# Shaping an Antibody Interface on a DUF4242 Protein

The target is a DUF4242 domain-containing protein from an unclassified member of the Actinomycetota, possibly one domain of a longer chain. Its binding site combines helical surfaces, roughly G23 to E33 and R67 to V73, with neighbouring loops.

Target sequence: MPYFIDTHDQARGTYPTGIDVPGLAAFLPGFLEACAAEGVAVQTGYVNLEAGKITCITTGPDAEAVRRAHLAVGYVPDPEITQVSTISPADLFFPTPSA

Starting antibody Fv: VH: DVQLQESGPSLVKPSQTLSLTCSVTGDSIDYQIWSWIRKFPGNRLEYMGYVYDPDTTNYNPSLKSRISITRDTSKNQYYLDLNSVTTEDTATYYCANNQLEYWGQGTLVTVSA VL: DIVLTQSPATLSVTPGNSVSLSCRASQSVHKELHWYQQKSHESPRLLIKFASMLESGIPSRFSGSGSGTDFTLSINSVETEDFGMYFCQQYKRNGLTFGGGTKLEIK

Structure prediction before any mutation:
Amino acid sequence: MPYFIDTHDQARGTYPTGIDVPGLAAFLPGFLEACAAEGVAVQTGYVNLEAGKITCITTGPDAEAVRRAHLAVGYVPDPEITQVSTISPADLFFPTPSA
Amino acid sequence: DVQLQESGPSLVKPSQTLSLTCSVTGDSIDYQIWSWIRKFPGNRLEYMGYVYDPDTTNYNPSLKSRISITRDTSKNQYYLDLNSVTTEDTATYYCANNQLEYWGQGTLVTVSA
Amino acid sequence: DIVLTQSPATLSVTPGNSVSLSCRASQSVHKELHWYQQKSHESPRLLIKFASMLESGIPSRFSGSGSGTDFTLSINSVETEDFGMYFCQQYKRNGLTFGGGTKLEIK
């Protein structure tokens, strides 16, 4: 299943205004439901609430599924949802035989 | 701060197309969701739909055959077209941002022969 | 579509008294239920988002509660400036709907 990265930024208007930790907790159940309906699973999120930035790592069938999950809950999607892979230093120097 | 202002005709005849403009100042309309809402004389609010980018719109199913919401980023404006209006389309029309946090002042459109 | 049913349709109150306005959803919206105020000749104004989060600049006499299908907007010690229409709103699966409204008027 492909991995995607998307970023929500208050300065660009893609971050919900006035959201703090309680607000994210109130938002999340509906968003996870919308994700599941699109075959999308949230893997992790990185937040800097002081800077108004949230970066999400998801899996799903394609970037359009991730975009639709955001729109389904009225959340402005990142205009450039990027398919990514994870790479660690260990993977580069000591590649495993299994794919 | 973001400001929205509706403009367009206040009177439209039945069967014509109602066309409204929302002018947005204080931010770019690009990469954001922009909505139209209307309020009928009986104080009922109806969400009409939104535009996000040229390929992404969402319309109220009750209006889907008659409505078009478009935008022009060079003018920082977005538009409502409602075809084949009847007197039941008489309402105050509002433009608003994605979380309905910022609203225009509203414009009354009367559909009358 | 999710139907939001507001009650009562009209609520008459003497300033200084407290009131509660009800909004019921036809299916669960979790906490994604928002409240708006609209006074005569004004645009709607967001009061509360996500059932209970007070919007910046809104007086603390306003509060919200509820989850799932049953939601309440409370106004503690109503002031004369509070009279007008109150609407609940939800946005789920690209289906944004409003309740029918409650008119708060002077008794």

Every structure and binding outcome here is a computational prediction, and none comes from an experiment. Numbering runs sequentially along each chain. Binder residues are labelled VH or VL, and unlabelled residues belong to the target. Each mutant is made from the best design so far, the incumbent, and replaces it only if predicted to bind better.

## The light-chain loops and the helices

Introduced into the starting binder, VL F50G with VL M53V is a predicted setback for binding. In CDR-L2, the ring of VL F50 rests against A26 and F27, while VL M53 covers G23. The mutant cannot be placed on the target with confidence. Glycine has no side chain and valine has less reach than methionine, so lost nonpolar cover of this helix is a plausible cause.

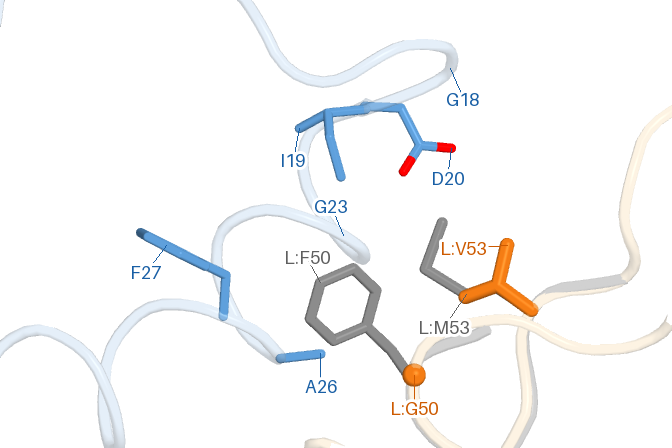
VL F50G and VL M53V, laid onto the earlier pose near G23, A26 and F27, with old side chains gray, new ones orange and target residues blue. Only one of the repeated predictions is pictured each time, with dashes for its possible hydrogen bonds; the text counts only contacts that most of the models share.

VL Y91F with VL K92S leaves the Fv a stronger binder in the prediction. At VL 91, in CDR-L3, the ring still lies against V73 and G74 but loses its hydrogen bond to the L71 backbone. VL S92 gives up lysine's salt bridge with E33 and only grazes A72. These contacts do not explain the gain, though exposed polar bonds often add little because water competes for them. Both mutations enter the incumbent.

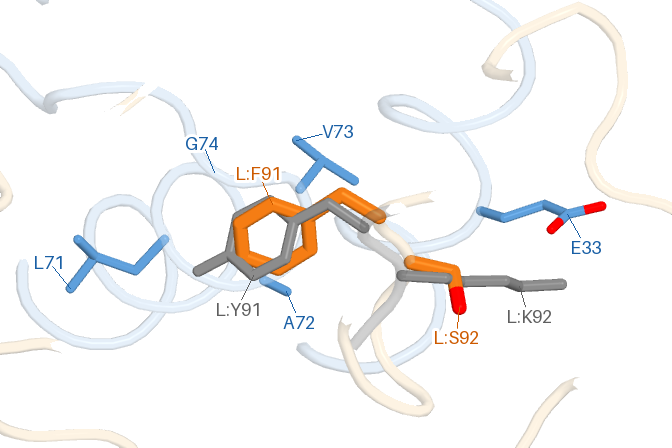
VL Y91F and VL K92S beside E33, A72, V73 and G74.

The mutant carrying VH E101D and VL R93L is predicted to bind far worse. VH E101, in CDR-H3, lies against T17 and hydrogen-bonds to it. VL R93 contacts A34 and A37 and forms a backbone-to-backbone hydrogen bond with A72. No reliable pose emerges for the mutant. Leucine could in principle make the same backbone bond, so arginine's reach or influence on loop shape may matter, but the two mutations cannot be separated.

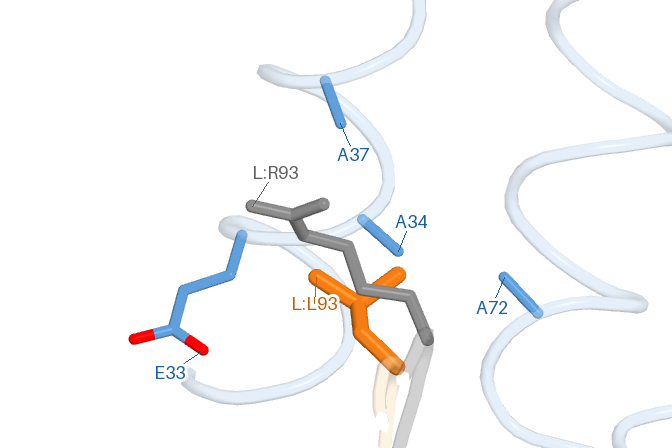
VL R93L with E33, A34, A37 and A72.

## The heavy-chain loops and the centre of the site

Introduced together, VH Y50L and VH D53G are a large predicted setback. Both lie in CDR-H2, where VH Y50 leans on L71 and VH D53 makes no lasting contact. The mutant's placement is uncertain. Leucine is nonpolar but may fail to reproduce the broad surface that tyrosine offers L71.

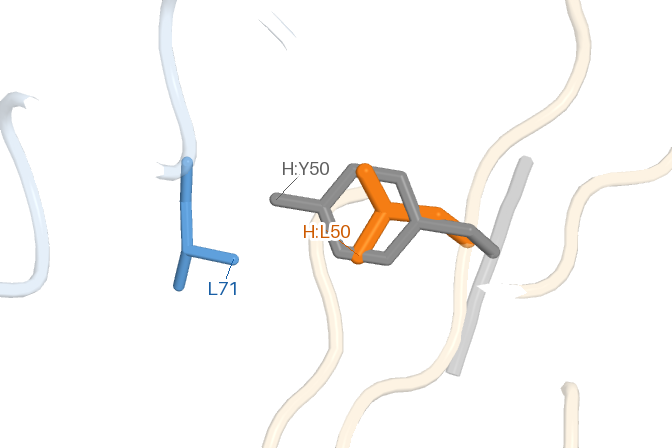
VH Y50L next to L71.

VH Y31L, VL E32Y and VL F50N leave the Fv a much weaker binder in the model. In the incumbent, VH Y31 meets P79, VL F50 covers A26 and F27, and VL E32 skims A26, F27, G30, F31 and V73. The mutant has no dependable pose. Removing rings from two established contacts may be responsible, although the new tyrosine could also contribute.

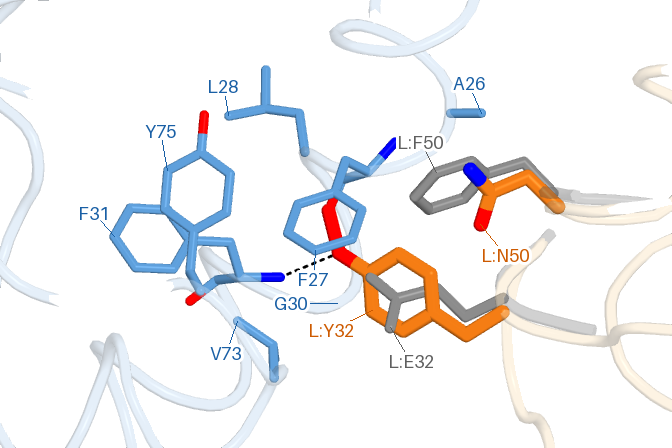
VL E32Y and VL F50N facing A26, F27, G30, F31 and V73.

With VH Q32G, VH I33L and VL M53L, the mutant is expected to bind about as well as the incumbent, which stays. In CDR-H1, VH G32 loses glutamine's hydrogen bond to the G13 backbone and merely brushes V76. VH L33 keeps only G74 of isoleucine's partners L71, G74 and V76. VL L53 shifts from G23 to P22. Leucine preserves nonpolar bulk at both positions, which may explain the tolerance.

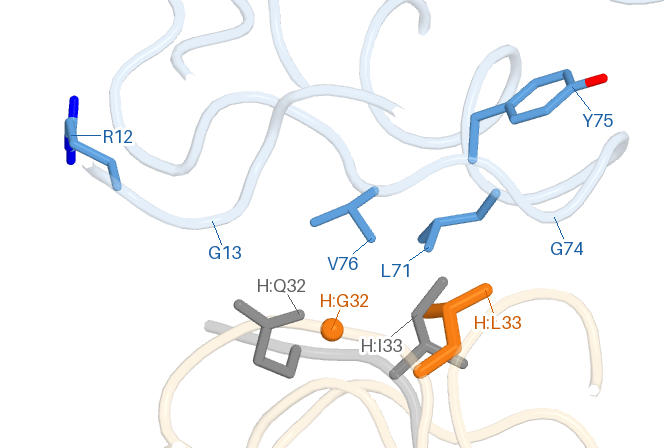
VH I33L and VH Q32G among G13, L71, G74 and V76.

Introduced alone, VH T56W is a neutral change for predicted binding and is not retained. Threonine scarcely reaches L71, whereas tryptophan lies against both R68 and L71. Elsewhere, VL R93 loses its backbone hydrogen bond with A72. The gain and loss may cancel, so a larger local contact need not improve the whole interface.

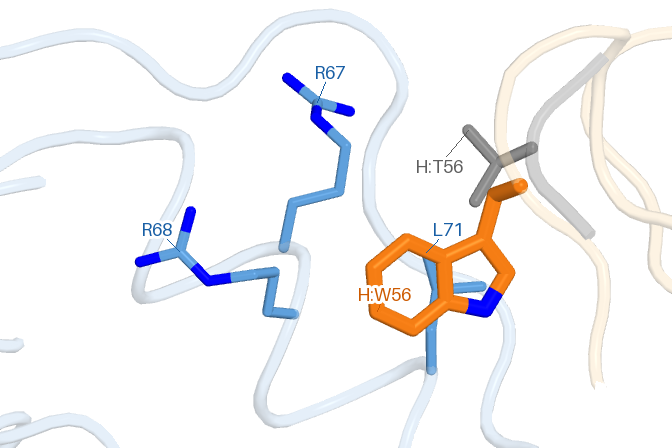
VH T56W beside R67, R68 and L71.

VH Y31M with VH I33T leaves the Fv a far weaker predicted binder. The mutations alter the ring that meets P79 and the isoleucine that spans L71, G74 and V76, and no convincing complex results. Either could be at fault, since methionine lacks a flat face and threonine brings a hydroxyl to a nonpolar patch.

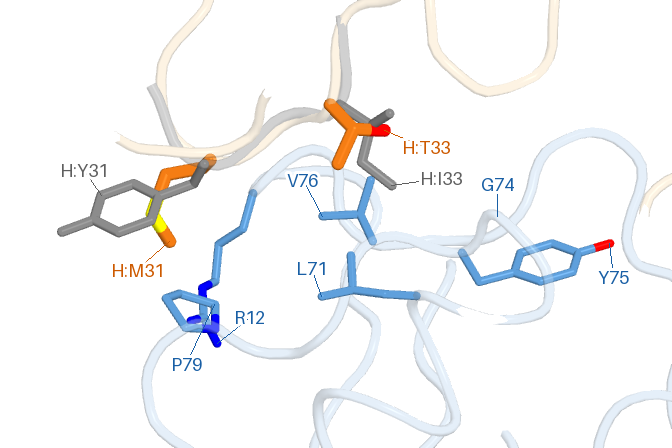
VH I33T and VH Y31M, laid onto the earlier pose near L71, G74, V76 and P79.

The single mutant VH I33T is predicted to bind far worse. It too lacks a reliable pose, so this mutation suffices without VH Y31M. Threonine branches like isoleucine but is smaller and polar. Given that leucine is tolerated in a combination, L71, G74 and V76 appear to need hydrophobic bulk more than one exact shape.

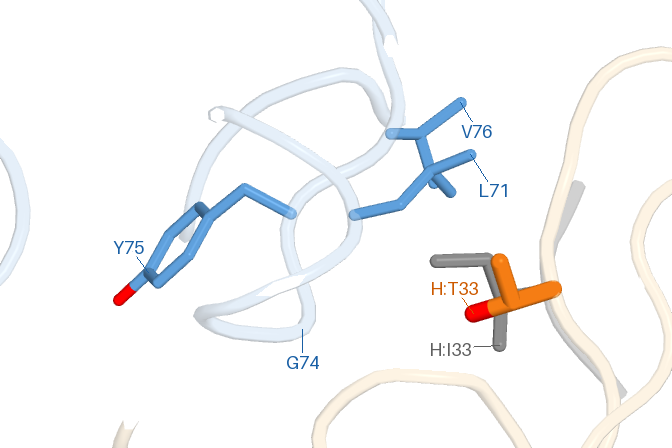
VH I33T facing L71, G74, Y75 and V76.

Introduced by itself, VH Y50V is a large setback for predicted binding. Valine replaces the ring that rests on L71, and the model cannot settle on a complex. Both aliphatic replacements at VH 50 accompany large losses, suggesting that hydrophobicity alone is insufficient. Tyrosine's size and shape may fill the interface or support neighbouring loops.

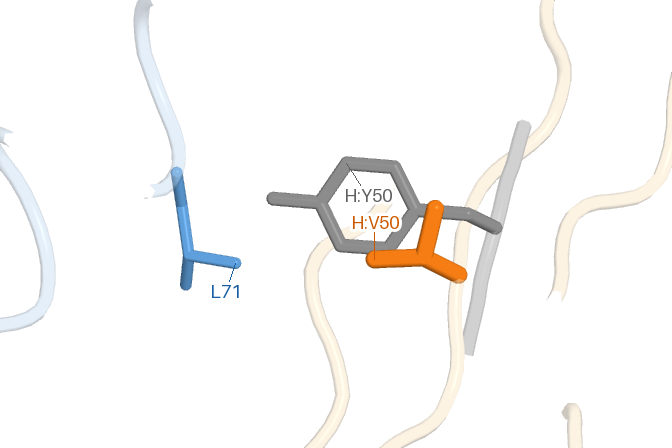
VH Y50V opposite L71.

## The CDR3 loops and their neighbours

VH D53G, VH N98D and VL S92N leave the Fv an equally good binder by prediction, and the incumbent stands. VH 53 still has no stable partner, VH D98 meets V76 as asparagine does, and VL N92 grazes A72 as serine does. The unchanged contacts fit the outcome. Tolerance of VH D53G here also points toward VH Y50L as the cause of their earlier joint loss.

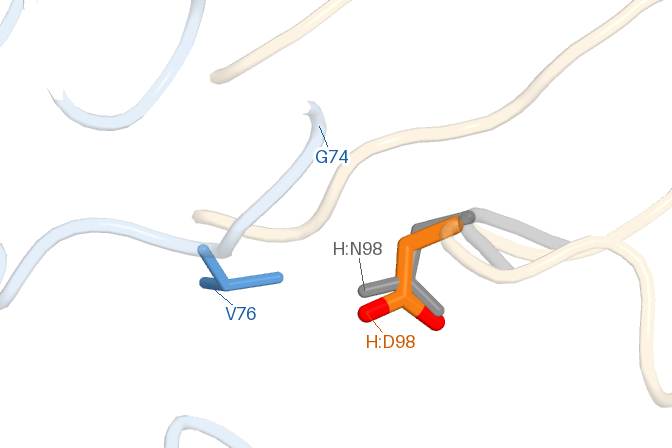
VH N98D near G74 and V76.

The mutant combining VH E101I, VL E32F and VL F91H is modelled to bind about the same and is set aside. VH I101 loses glutamate's contact and hydrogen bond with T17. VL F32 turns a glancing contact into packing against F27, G30 and V73, while VL H91 keeps V73 and G74. Nearby, VL H30 moves from P29 to G30, and VL F50 loses A26. Better cover at VL 32 may offset the losses. The T17 bond seems dispensable here, casting suspicion on VL R93L in the earlier pair with VH E101D.

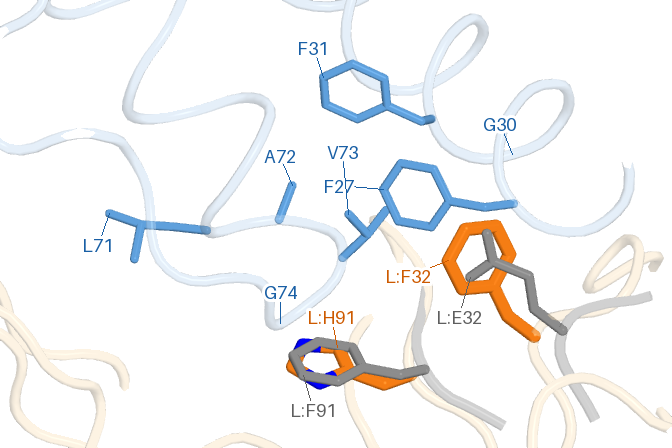
VL E32F and VL F91H against F27, G30, V73 and G74.

Introduced together, VH P54E, VL M53L and VL L96A are a large predicted setback. Of the original residues, only VL M53 has a steady contact, with G23, and leucine has already been tolerated there. The contacts therefore do not explain why the mutant lacks a trustworthy pose. Replacing the rigid VH P54 with a charged residue may disturb CDR-H2, but that mutation is not tested alone.

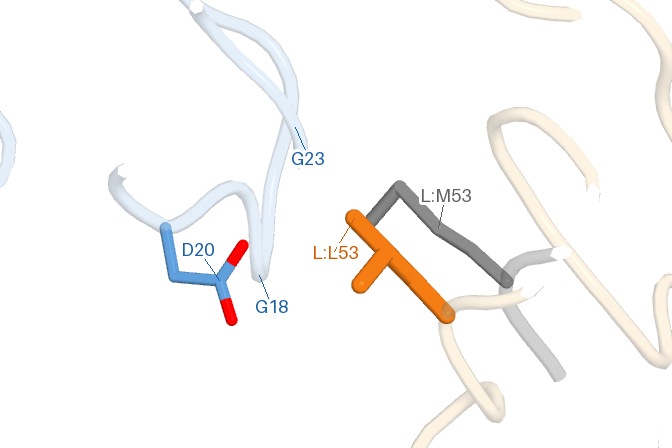
VL M53L near G18, D20 and G23.

VL E32M leaves the Fv a stronger predicted binder and joins the incumbent. Glutamate in this CDR-L1 position only skims the nonpolar surface formed by A26, F27, G30, F31 and V73, whereas methionine packs against F27. As the sole mutation, it earns the credit. It probably removes the cost of desolvating a carboxylate while supplying a flexible hydrophobic contact.

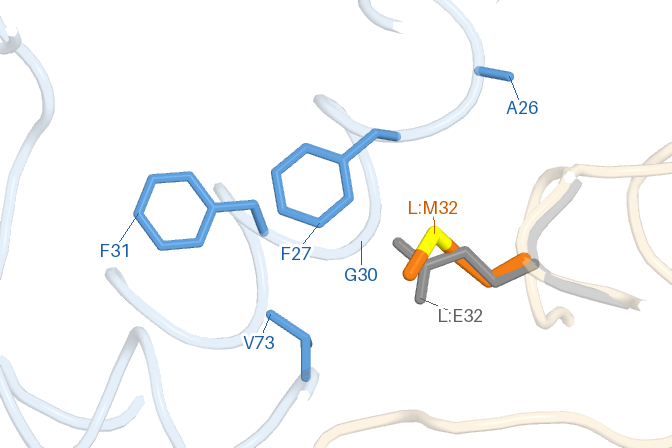
VL E32M beside A26, F27, G30, F31 and V73.

With VH D30E, VH N98V and VL L96A, the mutant is predicted to bind better, and all three are carried forward. Neither VH 30 nor VL 96 holds a steady contact before or after. VH V98 sits against G74, whereas asparagine meets V76. VL M32 gains G30 and VL F50 gains I19, while VH I33 loses G74 and VL R93 loses A34. The binder may be seated more favorably, though no single mutation can be credited.

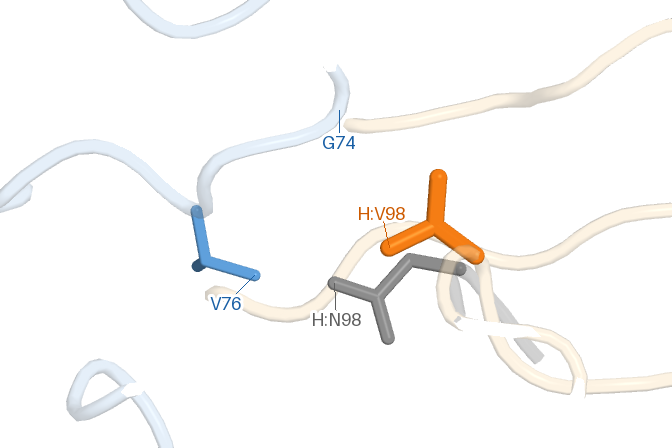
VH N98V with G74 and V76.

Introduced into this incumbent, VH Q32G with VH Q99N is a predicted setback and is discarded. VH Q32 lies against G13 and hydrogen-bonds to the R12 and G13 backbone, whereas glycine only brushes V76. VH N99 keeps a faint contact with G74 but loses glutamine's with V76. VH I33 regains G74, but VH E101 lets go of T17. Since VH Q32G is tolerated in an earlier combination, the cost may depend on the background or on losing both holds on the R12 to T17 loop at once.

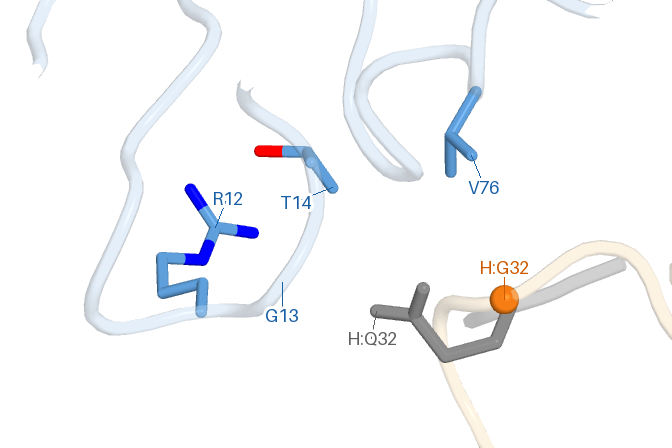
VH Q32G near R12, G13, T14 and V76.

## The assembled interface

The best design carries VH D30E and N98V with VL E32M, Y91F, K92S and L96A. It is predicted to bind far better than the starting Fv, although its interface is modelled with only moderate confidence.

Final sequence: VH: DVQLQESGPSLVKPSQTLSLTCSVTGDSIEYQIWSWIRKFPGNRLEYMGYVYDPDTTNYNPSLKSRISITRDTSKNQYYLDLNSVTTEDTATYYCANVQLEYWGQGTLVTVSA VL: DIVLTQSPATLSVTPGNSVSLSCRASQSVHKMLHWYQQKSHESPRLLIKFASMLESGIPSRFSGSGSGTDFTLSINSVETEDFGMYFCQQFSRNGATFGGGTKLEIK

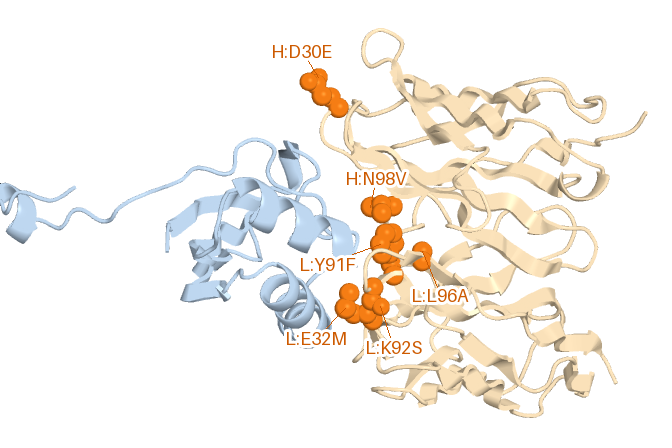
The final complex, with the target pale blue, the binder pale orange and side chains that differ from the start as orange spheres.

The predictions favor nonpolar cover across the site. Around L71 and V76, they favor isoleucine or perhaps leucine at VH 33 and tyrosine at VH 50, even though that tyrosine makes no clear contact in the final model. Around F27, they favor methionine over glutamate at VL 32. A ring at VL 91 suits V73 and G74, and valine at VH 98 is compatible with G74.

Evidence from combined mutations, which is less direct, supports keeping VL F50 against I19, A26 and F27, VH Y31 against P79, VL R93 beside A72 and VH P54 in its loop. Polar contacts from VH Q32 and VH E101 to the R12 to T17 loop seem worth preserving, whereas the salt bridge to E33 appears unnecessary. Above all, the predictions argue against a small polar residue at VH 33, an aliphatic substitute at VH 50 and an acidic side chain facing F27.